Reshaping a nanobody against an acidic antitoxin surface

A phenylalanine sat at the heart of the site on the target, an antitoxin, with a tyrosine one helical turn away and acidic side chains all around. The binder was a nanobody, numbered here sequentially along its chain.

Target sequence: MHVPDDIKKAILNSSFNYKQAIEDANKIRDWLESNEINSDFMKEYFSECIENGTDNWRDFLEHLETHSKDQMYDGTDD

Starting nanobody: QVQLVESGGGLVQAEGSLRLSCLVSGDTSRVIMMGWYRQAPGKQREFVARIFNSGRIKYADSVRGRFTISKDNSKKTLYLQMGSLQPEDTAVYYCRLFGRDDYWGQGTQVTVSS

Modelled complex:
């Protein structure tokens, strides 16, 4: 069957965009680990805001910018 | 602004059951997690259970298999069904909503007698 050019382009762009999202998520995760921000709570928070592609990414970024490493952990969660 | 009202606490005999409720009002569009925590006299507040917007659930090891967290979005209510209660479950139980901001309820007392 004939595949329209806009569909071919969408296939390519979708593949590239997913690959970029995975690479960026891995970069963020590695940075969190290197800073010892690795509690189960923070991993779940990262997944909810970043990996699930939600509108909450701004809140996650602001949380990182406004808290010290010691403030990142809710001691009652881990 | 978000308000939390806990209810359902009380006195219950060991092996008994209780259901805690947390009624949520206000703008919850920035909330990503709802949970239950507890604090016994002279101890630090400890995690009990949490549920994320994705439906991911986690329990403290001490309550796994006995407690069930759930939410009813239509009633804007978070629940904690507590079964097989033991005296060591005696504490003030707090509802928590977390996201852009961190909201805590005033707590409800649960007392389990032997």
């Amino acid at each position: 069957m004939h595949v329209p050019d806009d569909i071919k382009k969408a296939i390519l762009n979708s593949s590239f965009n997913y690959k970029q999202a995975i690479e960026d998520a891995n970069k963020i995760r590695d940075w969190l680990e290197s800073n010892e921000i690795n509690s189960d709570f923070m991993k779940e928070y990262f997944s909810e805001c970043i990996e699930n592609g939600t509108d909450n990414w701004r809140d996650f970024l602001e949380h990182l910018e406004t808290h010290s490493k010691d403030q990142m952990y809710d001691g009652t969660d881990d | 602004q978000v308000q939390l009202v806990e209810s359902g606490g009380g006195l219950v005999q060991a092996e008994g059951s209780l259901r805690l409720s947390c009624l949520v009002s206000g703008d919850t569009s920035r909330v990503i997690m709802m949970g239950w925590y507890r604090q016994a006299p002279g101890k630090q507040r400890e995690f009990v259970a949490r549920i994320f917007n994705s439906g991911r659930i986690k329990y403290a090891d001490s309550v796994r298999g006995r407690f069930t967290i759930s939410k009813d979005n239509s009633k804007k209510t978070l629940y904690l069904q507590m079964g097989s209660l033991q005296p060591e479950d005696t504490a003030v139980y707090y509802c928590r909503l977390f996201g852009r901001d961190d909201y805590w309820g005033q707590g409800t007392q649960v007392t389990v007698s032997s």

Binding was never measured; every structure and effect described came from a predictive model. Each step altered the parent sequence, meaning the best design so far. Swapped residues belong to the binder, and the residues they touched belong to the target.

Step 1. Ile32Val, Asn53Lys and Arg100Asn altered all three binding loops (CDRs). Ile32 had packed against Tyr45 and Asn56, Asn53 had grazed Glu48, and Arg100 had touched Asp59 and formed a salt bridge with Glu62. The result was a predicted gain and a new parent. Val32 added contacts with Glu48 and Cys49, Lys53 hydrogen-bonded to Glu48 and Asn56, and Asn100 to His63. The binder's Arg30 took over Glu62, perhaps offsetting the lost bridge.

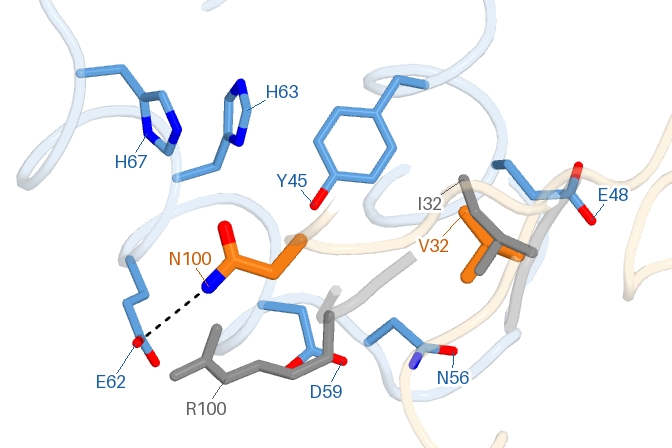
Ile32Val and Arg100Asn near target Tyr45, Asn56, Glu62 and His63, with old side chains gray, new ones orange and target residues blue. The close-ups each come from a single predicted structure, whose polar contacts are dashed; some don't hold up in repeat predictions, and the text doesn't count them.

Step 2. Arg30Lys, Arg56Lys and Asn100Ser replaced salt bridges to Asp59 and Glu62, light contact with Glu48 and Asn52, and hydrogen bonds to His63, respectively. Together they were predicted to impair binding. Lys30 bridged only Glu62, and Lys56 found no steady partner, although Ser100 kept a backbone bond to His63. Lysine may have lacked the reach of arginine's broad charged tip.

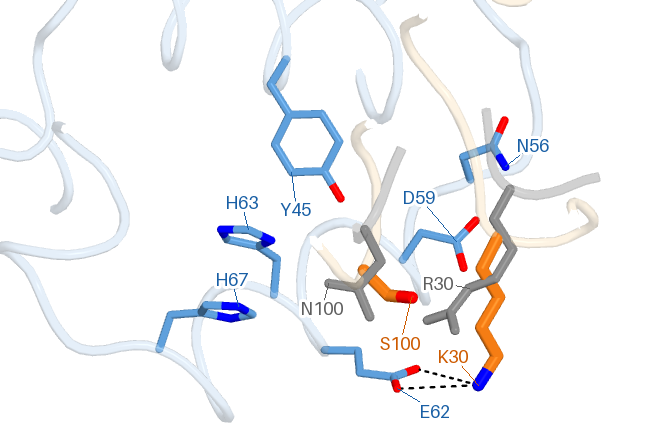
Asn100Ser and Arg30Lys near target Asp59, Glu62 and His63.

Step 3. Val32Leu and Phe98Leu changed residues packed on Tyr45, with Phe98 also covering Phe41 and His63, while Gly99Ser changed one that brushed it. A large loss was predicted. The model could not place the binder reliably, so the cause stayed unclear.

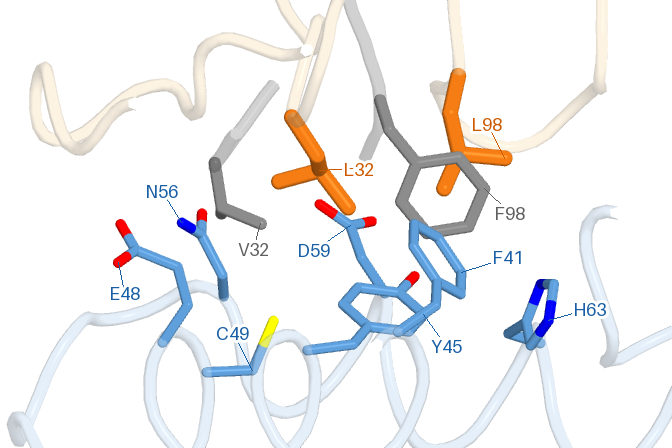
Val32Leu and Phe98Leu near target Phe41, Tyr45 and His63.

Step 4. Phe52Trp enlarged a CDR2 ring lying on Glu44 and Glu48. With it came Phe98Leu, over Phe41, Tyr45 and His63, and Asp101Arg, which had no steady contact. The trio was predicted to be beneficial and became the parent. The binder shifted, and Trp52 reached Phe41 and Tyr45 while hydrogen-bonding to Glu44. Leu98 kept both aromatic contacts, and Arg101 stayed free. Tryptophan's wide ring and hydrogen-bond donor plausibly suited this half-oily, half-acidic patch.

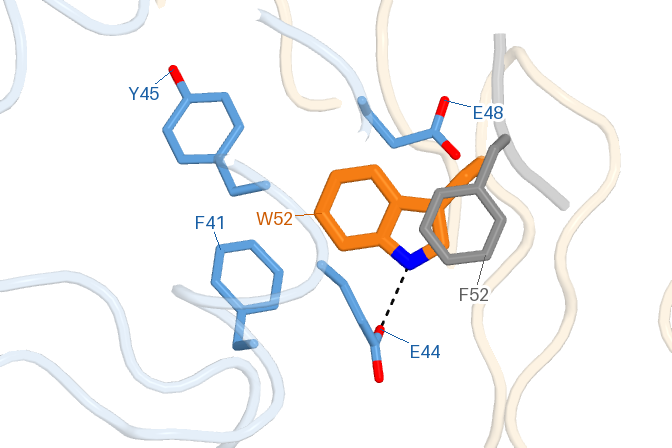
Phe52Trp with target Phe41, Glu44, Tyr45 and Glu48.

Step 5. Arg30His, Arg96Glu and Asn100His came next. Arg30 had bonded to Asn56 and Asp59, Arg96 had skimmed Phe41 and Gly75, and Asn100 had skimmed Asp59. The outcome was a predicted loss. Glu96 hydrogen-bonded to Tyr73 and His100 to Asp59, but His30 formed no salt bridge. Shedding positive charge probably fitted this acidic surface poorly.

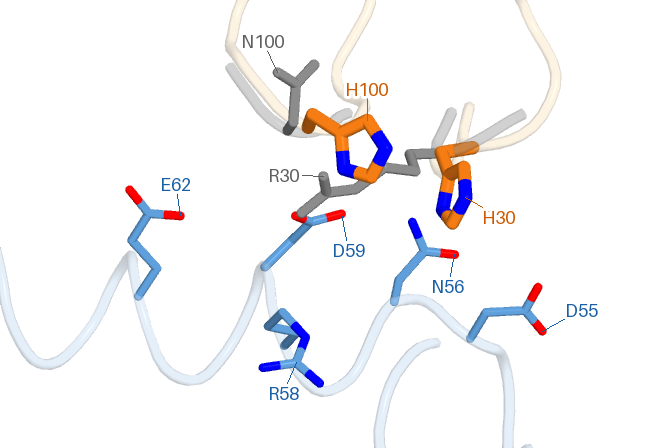
Arg30His and Asn100His near target Asn56 and Asp59.

Step 6. Lys58Arg varied a residue bridging Asp40 and Glu44, Arg96Lys one grazing Phe41 and Gly75, and Leu98Phe one packed on Phe41 and Tyr45. The set was predicted to be neutral and was not kept. Arg58 preserved the bridges, Lys96 paired with Asp74, and Phe98 regained His63. Conserving charge and hydrophobic character apparently sufficed, while extra contacts brought no net benefit.

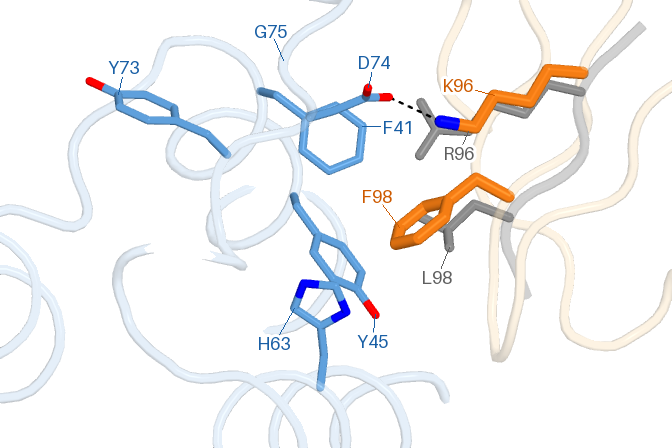
Leu98Phe and Arg96Lys near target Phe41, Tyr45, His63 and Asp74.

Step 7. Trp52Tyr and Leu98Ile altered the residues covering Phe41 and Tyr45, and Arg96Met one at the edge of Phe41. Binding was predicted to be severely impaired. No dependable complex emerged; a smaller ring and a differently branched side chain may have fitted the aromatic patch poorly.

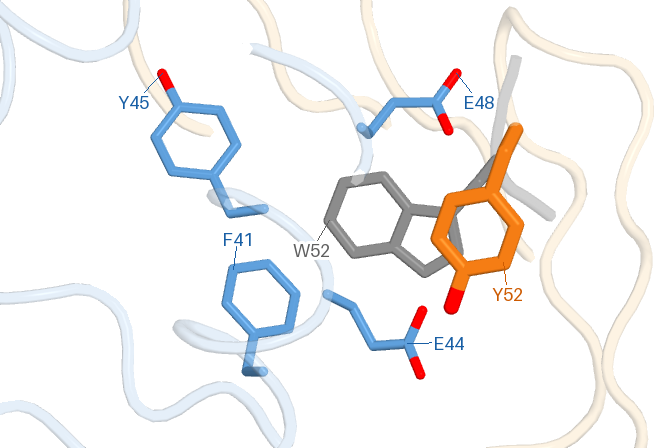
Trp52Tyr with target Phe41, Glu44, Tyr45 and Glu48.

Step 8. Val32Ile, Lys53Asn and Leu98Phe restored starting residues. Val32 had touched Tyr45 and Asn56, Lys53 by now only brushed Glu48 and Asn56, and Leu98 lay on Phe41 and Tyr45. Predicted binding hardly moved, and the parent stayed. Ile32 added Glu48, Phe98 added His63, and Asn53 remained peripheral, suggesting some latitude at these positions.

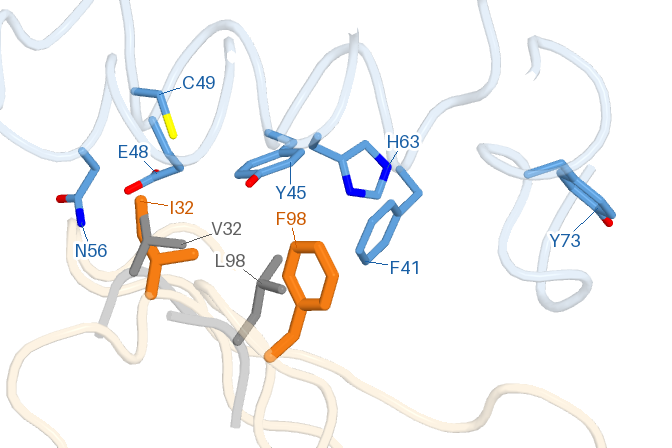
Val32Ile and Leu98Phe near target Phe41, Tyr45, Glu48 and His63.

Step 9. Arg30His, Ser54Tyr and Gly99Phe introduced rings where Arg30 had held Asn56 and Asp59, Ser54 had hydrogen-bonded to Glu48, and Gly99 had neighbored Asp59. A large predicted loss followed. Tyr54 lay against Thr54 of the target, while His30 and Phe99 made only faint contact. Giving up polar anchors in CDR1 and CDR2 was the likely cost.

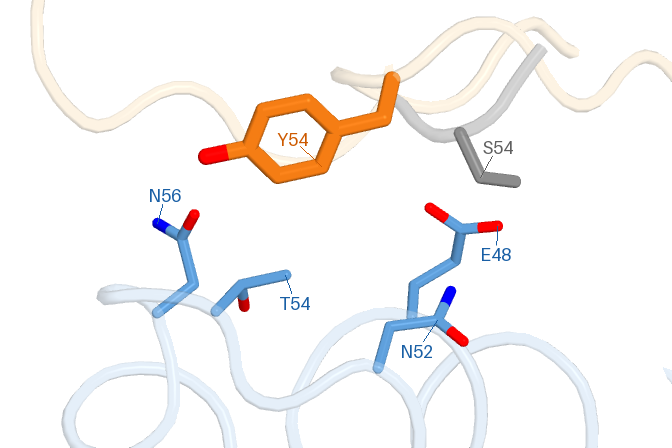
Ser54Tyr near target Glu48 and Thr54.

Step 10. Arg50Tyr, Trp52Met and Lys58Tyr rewrote CDR2. Arg50 and Trp52 had both engaged Phe41 and Glu44, and Lys58 had bridged Asp40 and Glu44. This was predicted to be strongly deleterious. The binder's placement became uncertain, plausibly because the charge pairing and the broad ring vanished together.

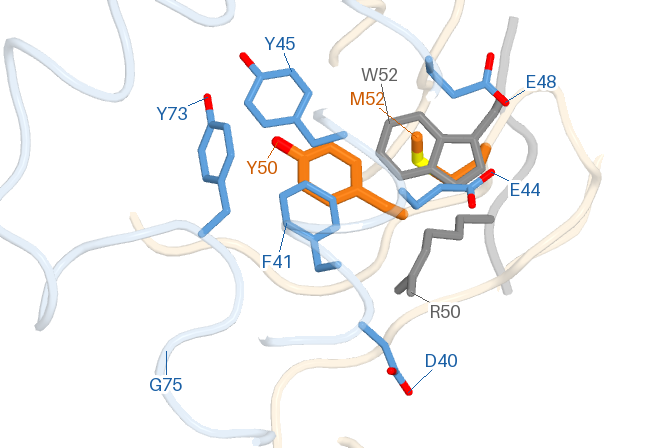
Trp52Met and Arg50Tyr near target Asp40, Phe41 and Glu44.

Step 11. Ser54Thr added a methyl group to the residue bonded to Glu48, while Gly99Thr and Asn100Leu changed CDR3 residues skirting Asp59. The model predicted a loss. Thr54 of the binder kept its hydrogen bonds, Thr99 grazed Tyr45, and Leu100 packed on Asp59 and Glu62. The contacts offered no clear explanation, though leucine is a poor partner for carboxylates.

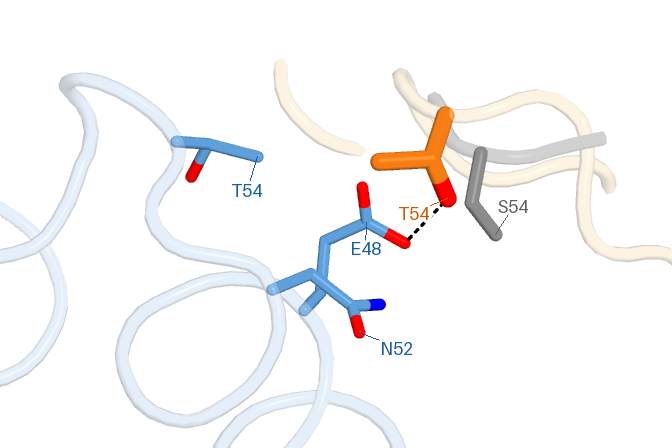
Ser54Thr near target Glu48, Asn52 and Thr54.

Step 12. Arg30Gln removed the charge facing Asp59, Leu98Lys put one over Phe41 and Tyr45, and Gly99Leu added bulk near Asp59. These swaps were predicted to be deleterious. Gln30 merely brushed Asn56, and Lys98 left Phe41, keeping Tyr45 and bonding to His63. Positive charge had seemingly moved from an acidic spot to an oily one.

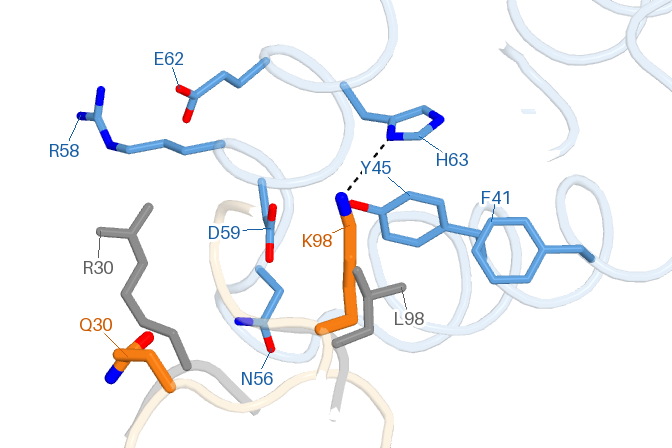
Leu98Lys and Arg30Gln near target Phe41, Tyr45, Asp59 and His63.

Step 13. Trp52Arg replaced the ring spanning Phe41 to Glu48, Arg56Lys a hydrogen-bond partner of Ser47, and Asp102Ala a residue without steady contact. The predicted loss was large. No trustworthy arrangement was found, suggesting that added positive charge could not substitute for aromatic packing.

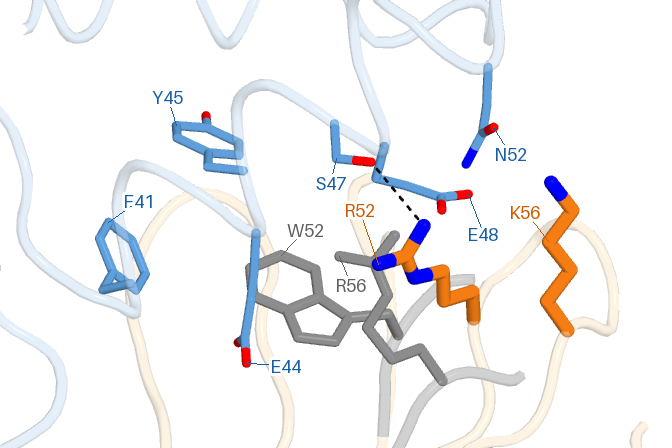
Trp52Arg and Arg56Lys near target Phe41, Glu44, Ser47 and Glu48.

Step 14. Lys53Asn and Asn100Ser changed residues lightly touching Glu48 and Asp59, respectively, and Ser54Glu changed the one hydrogen-bonded to Glu48. They were predicted to impair binding sharply. Asn53 and Ser100 stayed marginal. Glu54 kept a backbone bond but brought its negative charge close to Glu48, making repulsion a likely cause.

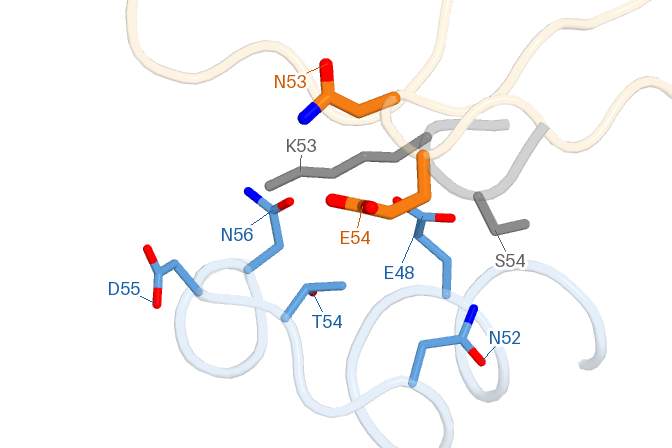
Ser54Glu and Lys53Asn near target Glu48 and Asn56.

Step 15. Val31Leu, Arg96Pro and Leu98Gln replaced a residue without steady contact, one grazing Phe41 and Gly75, and one packed on Phe41 and Tyr45. The prediction was a heavy loss. The binder shifted, Gln98 scarcely reached Phe41, and Leu31 and Pro96 had no steady partners. Polar glutamine probably covered the rings poorly, and proline may have distorted the base of CDR3.

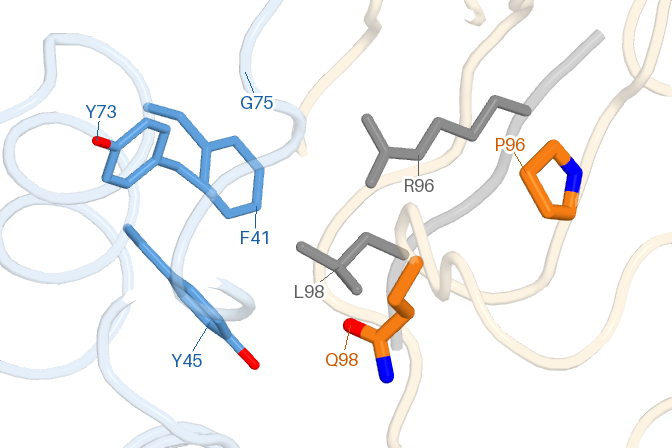
Leu98Gln and Arg96Pro near target Phe41, Tyr45 and Gly75.

Step 16. Thr28Ile and Val31Pro changed CDR1 residues with no steady contacts, and Gly99Ser one just touching Asp59. The combination was predicted to improve binding and was carried forward. The new residues touched little, but the binder's Arg30 now packed on Asp55 and Asp59. Proline may have steadied that loop, although no swap was tested alone.

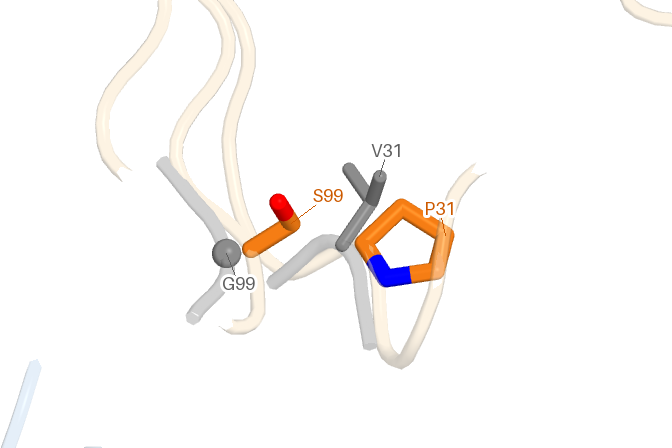
Gly99Ser and Val31Pro, with no target residue near enough to draw.

Step 17. Trp52Phe, Lys53Asn and Asn100Arg brought back starting residues. Trp52 had spanned Phe41, Glu44, Tyr45 and Glu48, Lys53 had brushed Glu48 and Asn56, and Asn100 had brushed Asp59. A steep loss was predicted. Phe52 gave up Phe41, Tyr45 and the hydrogen bond to Glu44, while the others remained marginal, pointing to the smaller ring as the probable cause.

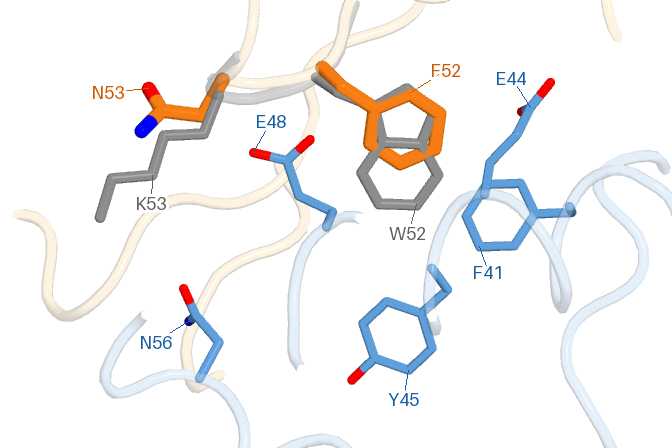
Trp52Phe and Lys53Asn near target Phe41, Glu44, Tyr45 and Glu48.

The best design was that of step 16, which also carried the swaps from steps 1 and 4. It showed a large predicted gain over the start, with moderate confidence in the modelled interface.

Final nanobody: QVQLVESGGGLVQAEGSLRLSCLVSGDISRPVMMGWYRQAPGKQREFVARIWKSGRIKYADSVRGRFTISKDNSKKTLYLQMGSLQPEDTAVYYCRLLSNRDYWGQGTQVTVSS

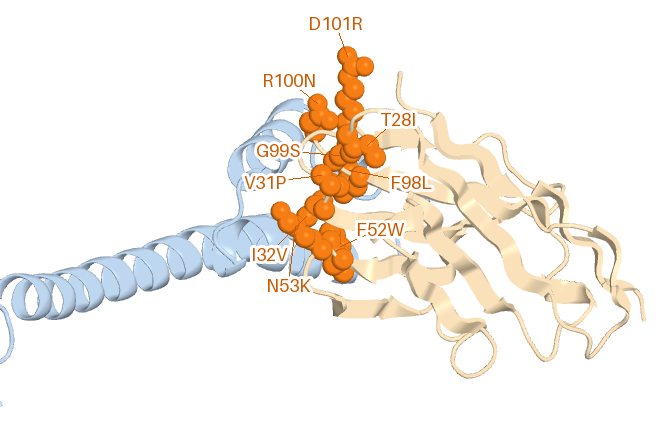
The final complex, with the target pale blue, the binder pale orange and side chains differing from the start as orange spheres.

The predictions favored a hydrophobic center ringed by positive charge. Target Phe41 and Tyr45 were best covered by tryptophan at binder position 52, which also bonded to Glu44, with leucine or phenylalanine at 98. Around them, the favored binder had Arg30 facing Asp59, Arg50 facing Glu44 and Asp78, lysine or arginine at 58 facing Asp40, Arg56 bonding to Ser47, and a small serine at 54 bonding to Glu48.

Since swaps came in groups, individual assignments remained inferences. The predictions argued against replacing the binder's Trp52 or Arg30, putting polar side chains at 98, or placing bulk or negative charge at 54.